Biochemist: A lone phenylalanine sits among the arginines of this site on a Klebsiella CaiF/GrlA family transcriptional regulator. What does such a surface ask of a minibinder?

The target's sequence is: MQKPSKKPQPYKLPSEIEGTPYENAPLYLAVAYWAYLQKKAVTVSDVRKSFGISFRRASDLLEYLTEQGSKVVSAECFLLPQPTGCRLKRRAWRVSSLDNSFL

The 93-residue starting design is: GKEELKKAMIQLIEIAANEQGGGFEILLKNENPEKIVDKLIKESKTPEELLKKFKKLLKKYDDEQYSDEEFDRYNKKYLDAIFEVIKEYFAQQ

Here is the predicted structure of the unmutated complex.
Amino acid sequence: MQKPSKKPQPYKLPSEIEGTPYENAPLYLAVAYWAYLQKKAVTVSDVRKSFGISFRRASDLLEYLTEQGSKVVSAECFLLPQPTGCRLKRRAWRVSSLDNSFL
Amino acid sequence: GKEELKKAMIQLIEIAANEQGGGFEILLKNENPEKIVDKLIKESKTPEELLKKFKKLLKKYDDEQYSDEEFDRYNKKYLDAIFEVIKEYFAQQ
Repeated sequence: MQKPSKKPQPYKLPSEIEGTPYENAPLYLAVAYWAYLQKKAVTVSDVRKSFGISFRRASDLLEYLTEQGSKVVSAECFLLPQPTGCRLKRRAWRVSSLDNSFL
Repeated sequence: GKEELKKAMIQLIEIAANEQGGGFEILLKNENPEKIVDKLIKESKTPEELLKKFKKLLKKYDDEQYSDEEFDRYNKKYLDAIFEVIKEYFAQQ
């Protein structure tokens, strides 16, 4: 059985990040800033597609924002409204602010 | 009832296809997922048995080849939700 790779997965940056201090920031901060700029909740699928990364990595990054990244990011995870009769609810995250004093 | 359970199981497949893509899109679009879930329900005698079979189905289409623990961790909220629907169905039988 092959051990997990330690190399970072390749990713792309959405154009909104290019030219900002977040262009060279750790990926979780780039994701947080991108999410903040959306001015609405984002899903794992949104991050996966916008940054060109795996579901696992996108999920880990978003969960980190609400768990351990809270010192510099104000983010909330909640359940999206669903049509009547849907028993499964999709998670979404909204980033309301970032502390960029460390940049 | 059974139709509510089948709908919920299909919804989970739809969510997986949207969030993870790959093999889950194949399951959703190229297989007959309603027939598959119907068969799993008919073959199962307990909520735990159905959940186990459904997870096995989902893992077959998981391109990322998660370990059992990883699969459960990344999908925990959806698996917990579907298990509640499953338990409700079997309580009515």

Structural biologist: None of these binders has been made or assayed, so every structure and effect on binding is a prediction. Each mutant is built on the best design so far and compared with it.

Biochemist: What do Q11→D and Q20→Y do together in the binder's first helix?

Structural biologist: The pair is computed to be unfavorable. Q11 rests against the target's C86 and hydrogen-bonds to the backbone of its R87, while Q20 lies against that phenylalanine, F55. The mutant cannot be placed reliably on the target, and neither substitution can be blamed alone.

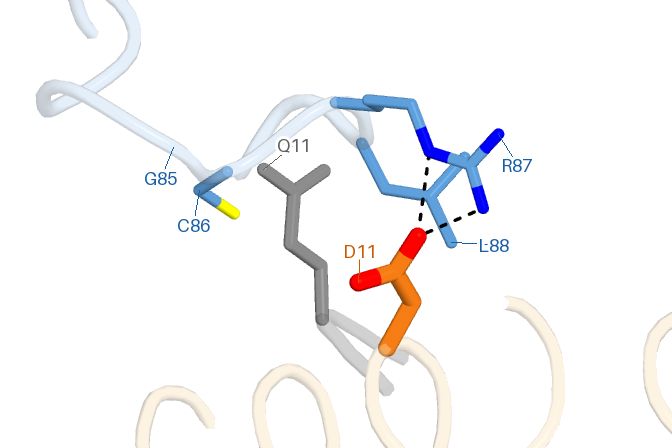
Q11→D with the target's G85, C86, R87 and L88, showing the old side chain in gray, the new in orange and target residues in blue. Here and below, any dashes link polar atoms that lie close in one sampled model; a bond that most other predictions lack is treated as absent in the text.

Biochemist: And E19→D, in the same helix?

Structural biologist: It is computed to be unfavorable too. E19 touches the target's F55, forms a salt bridge with R90 and bonds through its own backbone to R48. Aspartate keeps the charge but may lack the reach, though its placement is uncertain.

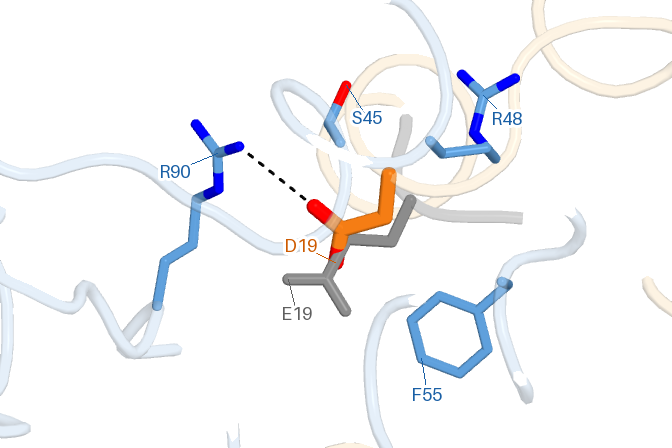
E19→D with the target's S45, R48, F55 and R90.

Biochemist: What about E4→W, near that helix's beginning?

Structural biologist: The computed effect is unfavorable. E4 pairs with the target's R87, a salt bridge tryptophan cannot make. That loss is a plausible cause, but there is no dependable model of the new complex.

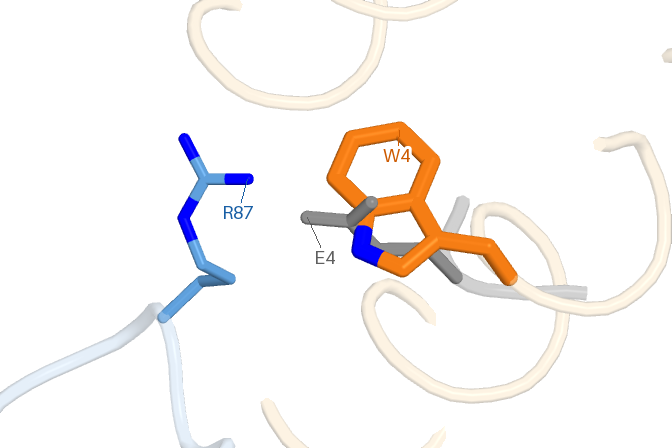
E4→W, overlaid on the earlier design's pose, with the target's R87.

Biochemist: Suppose E19→N comes with Y74→H, in the fifth helix.

Structural biologist: Together they are computed to be unfavorable. Y74 lies across the target's F55, R56, S59 and D60, and hydrogen-bonds to D60. Histidine is smaller, and asparagine removes the charge facing the target's R90. Either could matter, and the mutant's binding geometry is unresolved.

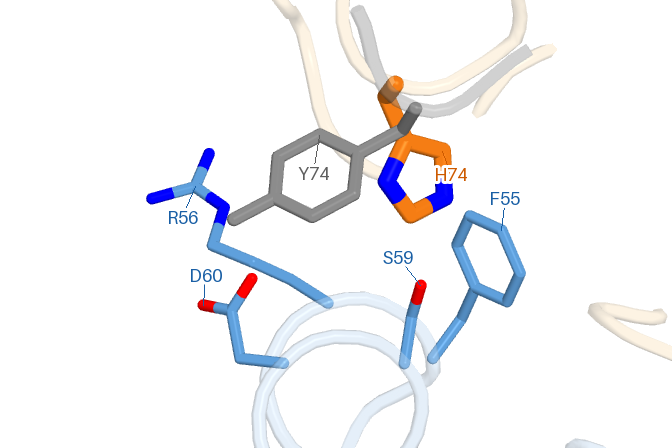
Y74→H, overlaid on the earlier pose, with the target's F55, R56, S59 and D60.

Biochemist: How do Y74→L and E88→N fare?

Structural biologist: They come out as unfavorable in the calculation. Leucine lacks tyrosine's ring and hydroxyl, while asparagine gives up the fifth helix's salt bridge to the target's R87. No trustworthy arrangement emerges, and the two effects cannot be separated.

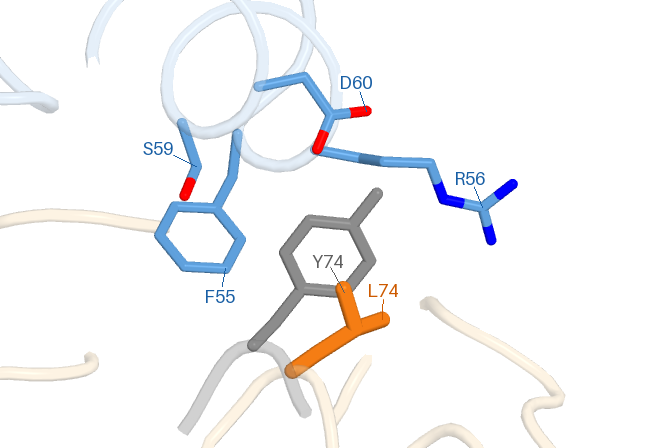
Y74→L, overlaid on the earlier pose, with the target's F55, R56, S59 and D60.

Biochemist: And Y74→W alone?

Structural biologist: That is also computed to be unfavorable, with no clear docking position. Being aromatic seems insufficient here. Tyrosine's size and its hydrogen bond to the target's D60 may both count.

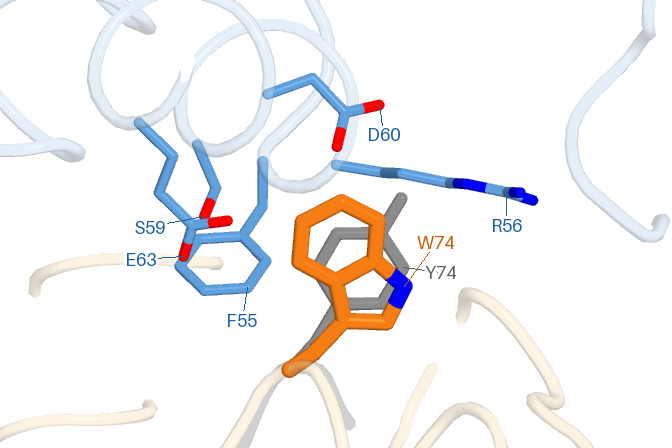
Y74→W with the target's F55, R56, S59, D60 and E63.

Biochemist: What happens with I15→F in the first helix and Y66→E in a loop?

Structural biologist: The computed result is about neutral, so the starting design stays. Like isoleucine, F15 meets the target's L88 and R90, and it adds K89. E66 loses tyrosine's hold on the target's F55 and R56, while the binder's E64 gains contacts there and at S54. The binder's Q11 lets go of C86 and R87, and its N18 loses a hydrogen bond to R90. Gains and losses may cancel.

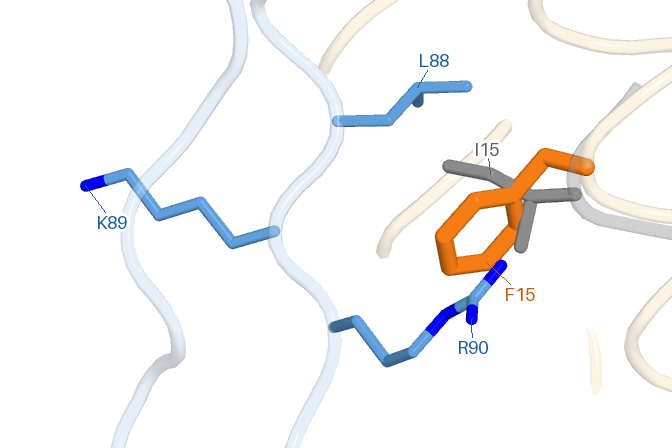
I15→F with the target's L88, K89 and R90.

Biochemist: What does N18→D do in the first helix?

Structural biologist: It is computed to be strongly favorable, and this mutant becomes the best design so far. Asparagine hydrogen-bonds to the target's R90 and, through its backbone, to S45 and R48. Aspartate keeps the backbone bonds, adds a side-chain bond to S45, nestles against R90 and forms salt bridges with K49 and R90. The likely advantage is a negative charge between basic residues, with almost no change in shape.

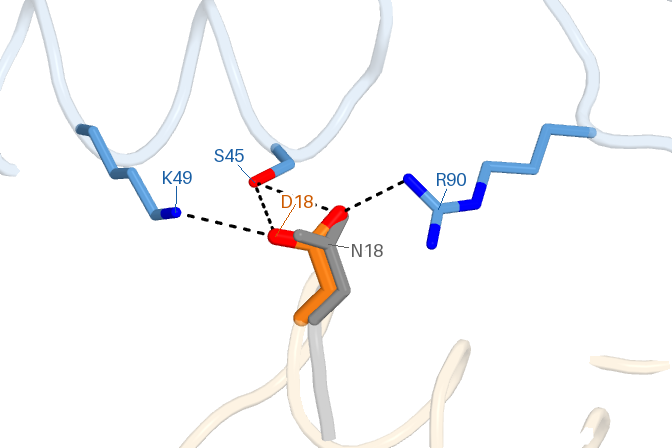
N18→D with the target's S45, K49 and R90.

Biochemist: With D18 in place, what about Q11→K and Q20→N?

Structural biologist: That combination is computed to be strongly unfavorable. Q11 here touches the target's C86 and bonds to the backbone of G85 and R87, and Q20 meets F55. Lysine may be repelled by that basic loop, or asparagine may fall short of F55. Without a credible complex, both remain guesses.

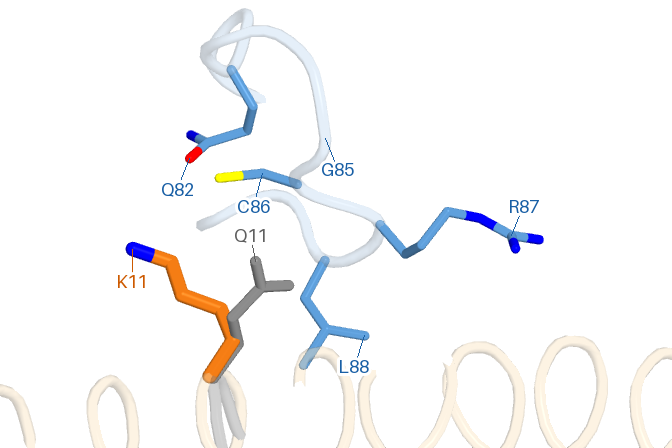
Q11→K, overlaid on the earlier pose, with the target's Q82, G85, C86, R87 and L88.

Biochemist: And the loop substitution E64→Y?

Structural biologist: The prediction is unfavorable. E64 only grazes the target's S54, F55 and R56. Tyrosine settles against S54, but the binder's Y66 loses its hydrogen bond to the R56 backbone. The ring may disturb the loop's fit.

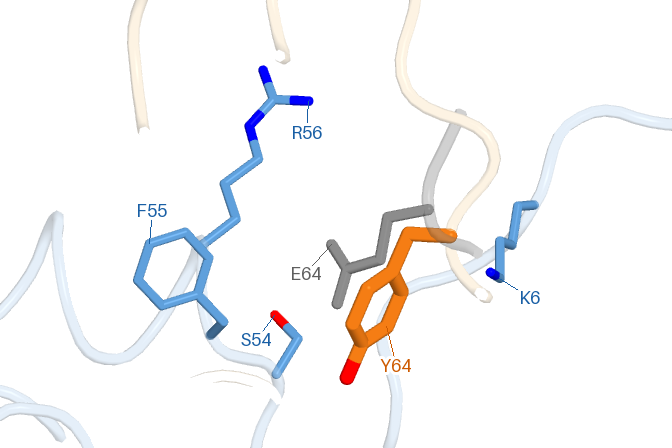
E64→Y with the target's K6, S54, F55 and R56.

Biochemist: How about L12→F with I82→L, in the first and fifth helices?

Structural biologist: This mutant is computed to be favorable, and both substitutions carry forward. Before and after, position 12 leans on the target's L88 and position 82 just brushes it. The binder's A81 now meets L88 too, and E19 gains contact with V44 and a salt bridge to R91, although D18 loses its K49 bridge and its packing against R90. A snugger hydrophobic fit around L88 may explain it, but neither substitution earns the credit alone.

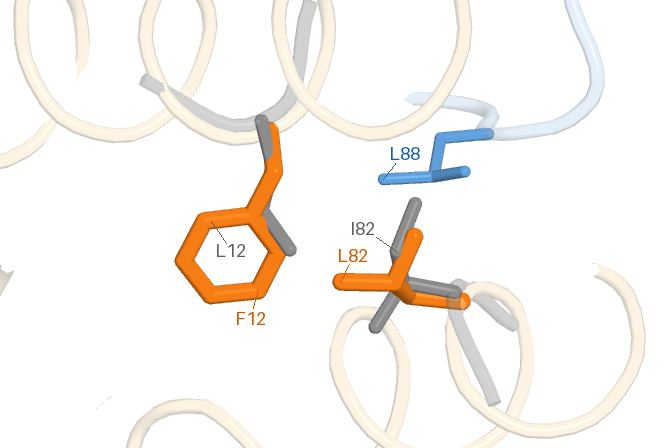
L12→F and I82→L with the target's L88.

Biochemist: What follows from E4→K?

Structural biologist: A large unfavorable effect is computed. Lysine puts a positive charge where glutamate pairs with the target's R87. The mutant's position is uncertain, but together with the tryptophan result, this suggests the acid matters.

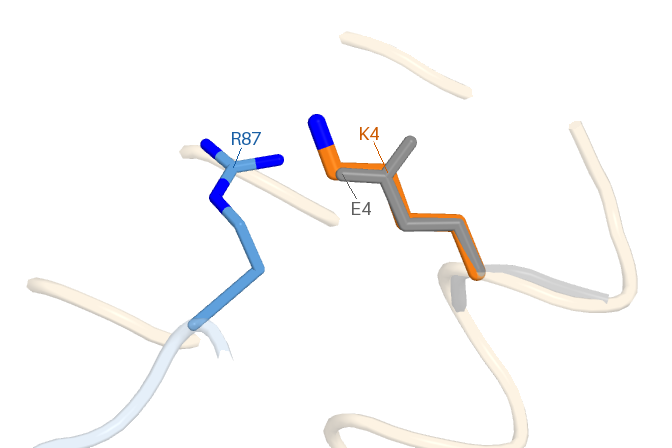
E4→K, overlaid on the earlier pose, with the target's R87.

Biochemist: And D18→W?

Structural biologist: It is computed to be highly unfavorable, and no convincing complex appears. Aspartate hydrogen-bonds to the target's S45 and pairs with R90. A bulky, uncharged ring probably suits that polar spot poorly.

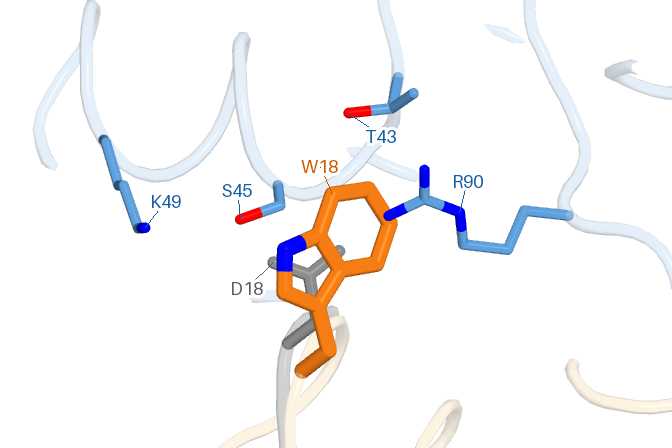
D18→W with the target's T43, S45, K49 and R90.

Biochemist: What about G21→S, in the loop after the first helix?

Structural biologist: Serine there is computed to be unfavorable. Both residues only skim the target's R48, and the binder's D18 regains packing against R90, so the contacts don't explain the result.

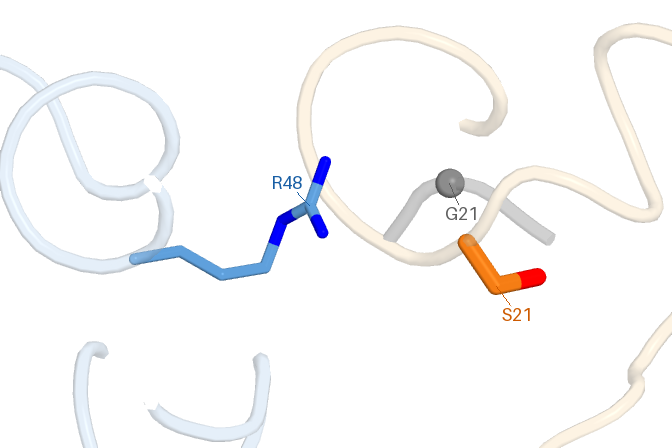
G21→S with the target's R48.

Biochemist: How does Y74→H do by itself?

Structural biologist: On its own it is computed to be unfavorable. Histidine keeps the target's F55 but loses R56, S59 and D60, including the hydrogen bond. Nearby, the binder's E64 gains contacts with F55 and R56 as Y66 loses its bond to R56. The smaller ring apparently cannot span the patch that tyrosine covers.

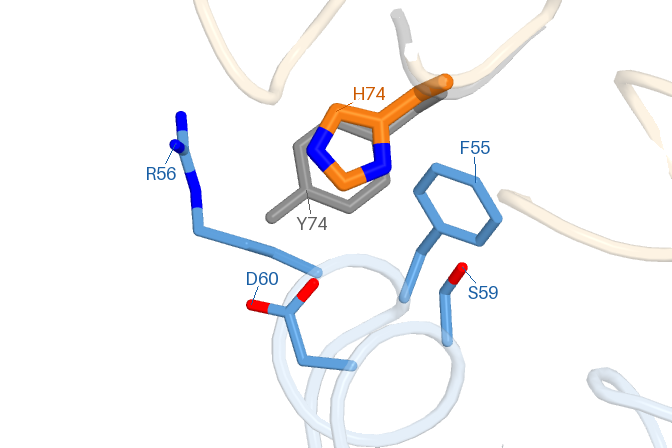
Y74→H with the target's F55, R56, S59 and D60.

Biochemist: And K77→F, a turn further along that helix?

Structural biologist: The computed effect is favorable, and F77 is kept. Lysine lies against the target's R91, while phenylalanine touches both R91 and L79. It probably helps by covering a hydrophobic side chain and removing a positive charge beside an arginine. Elsewhere in the binder, E4 gains packing against R87, and D18 recovers its K49 bridge and R90 packing. E19's bridge to R91, Y66's bond to R56 and A81's contact with L88 are lost.

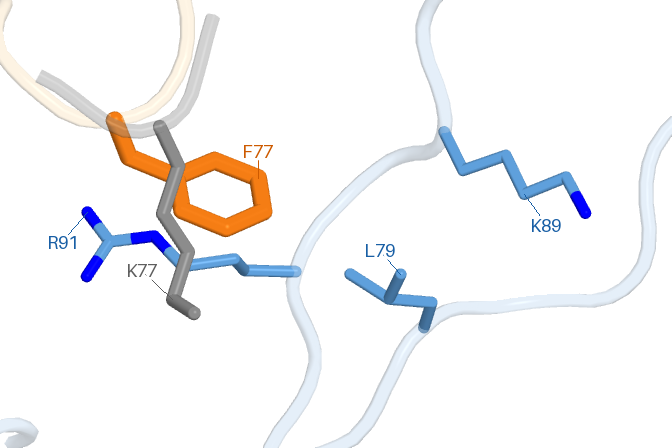
K77→F with the target's L79, K89 and R91.

Biochemist: What does R73→V do in the same helix?

Structural biologist: It is computed to be essentially neutral and is not carried forward. R73 forms a salt bridge with the target's D60, whereas valine makes no lasting contact. That bridge seems to contribute little.

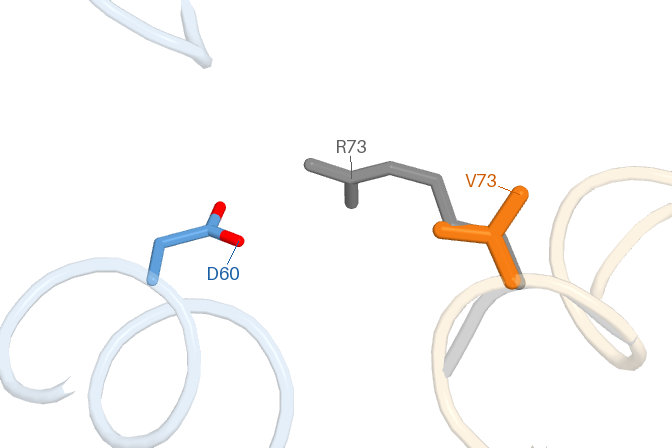
R73→V with the target's D60.

Biochemist: Which design is best overall?

Structural biologist: The one carrying L12→F, N18→D, K77→F and I82→L. It is computed to be far more favorable than the start, with a confidently predicted interface.

Its sequence is: GKEELKKAMIQFIEIAADEQGGGFEILLKNENPEKIVDKLIKESKTPEELLKKFKKLLKKYDDEQYSDEEFDRYNKFYLDALFEVIKEYFAQQ

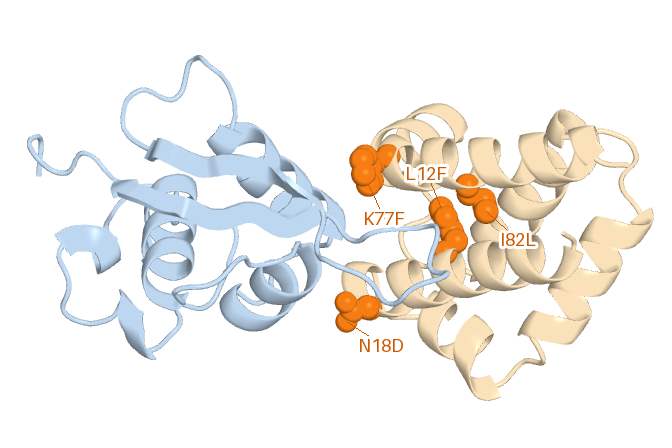
The whole final complex, with the target pale blue, the binder pale orange and side chains that differ from the start as orange spheres.

Biochemist: So what does this target want from a binder?

Structural biologist: The predictions favor acids placed against its basic residues: aspartate at binder position 18 for K49 and R90, and glutamate at 4 for R87. At 19 they prefer glutamate to the shorter aspartate, perhaps for its reach across F55.

They also favor tyrosine at 74, spanning the target's F55, R56, S59 and D60, and phenylalanine at 77 against L79 and R91. The target's L88 takes hydrophobic partners at binder positions 12 and 15, with F12 and L82 supported only as a pair. The glutamines at 11 and 20 look worth keeping, though they too are only changed together.

The predictions argue against lysine or tryptophan at 4, tryptophan at 18, histidine or tryptophan at 74, and, in the binder's loops, serine at 21 or tyrosine at 64.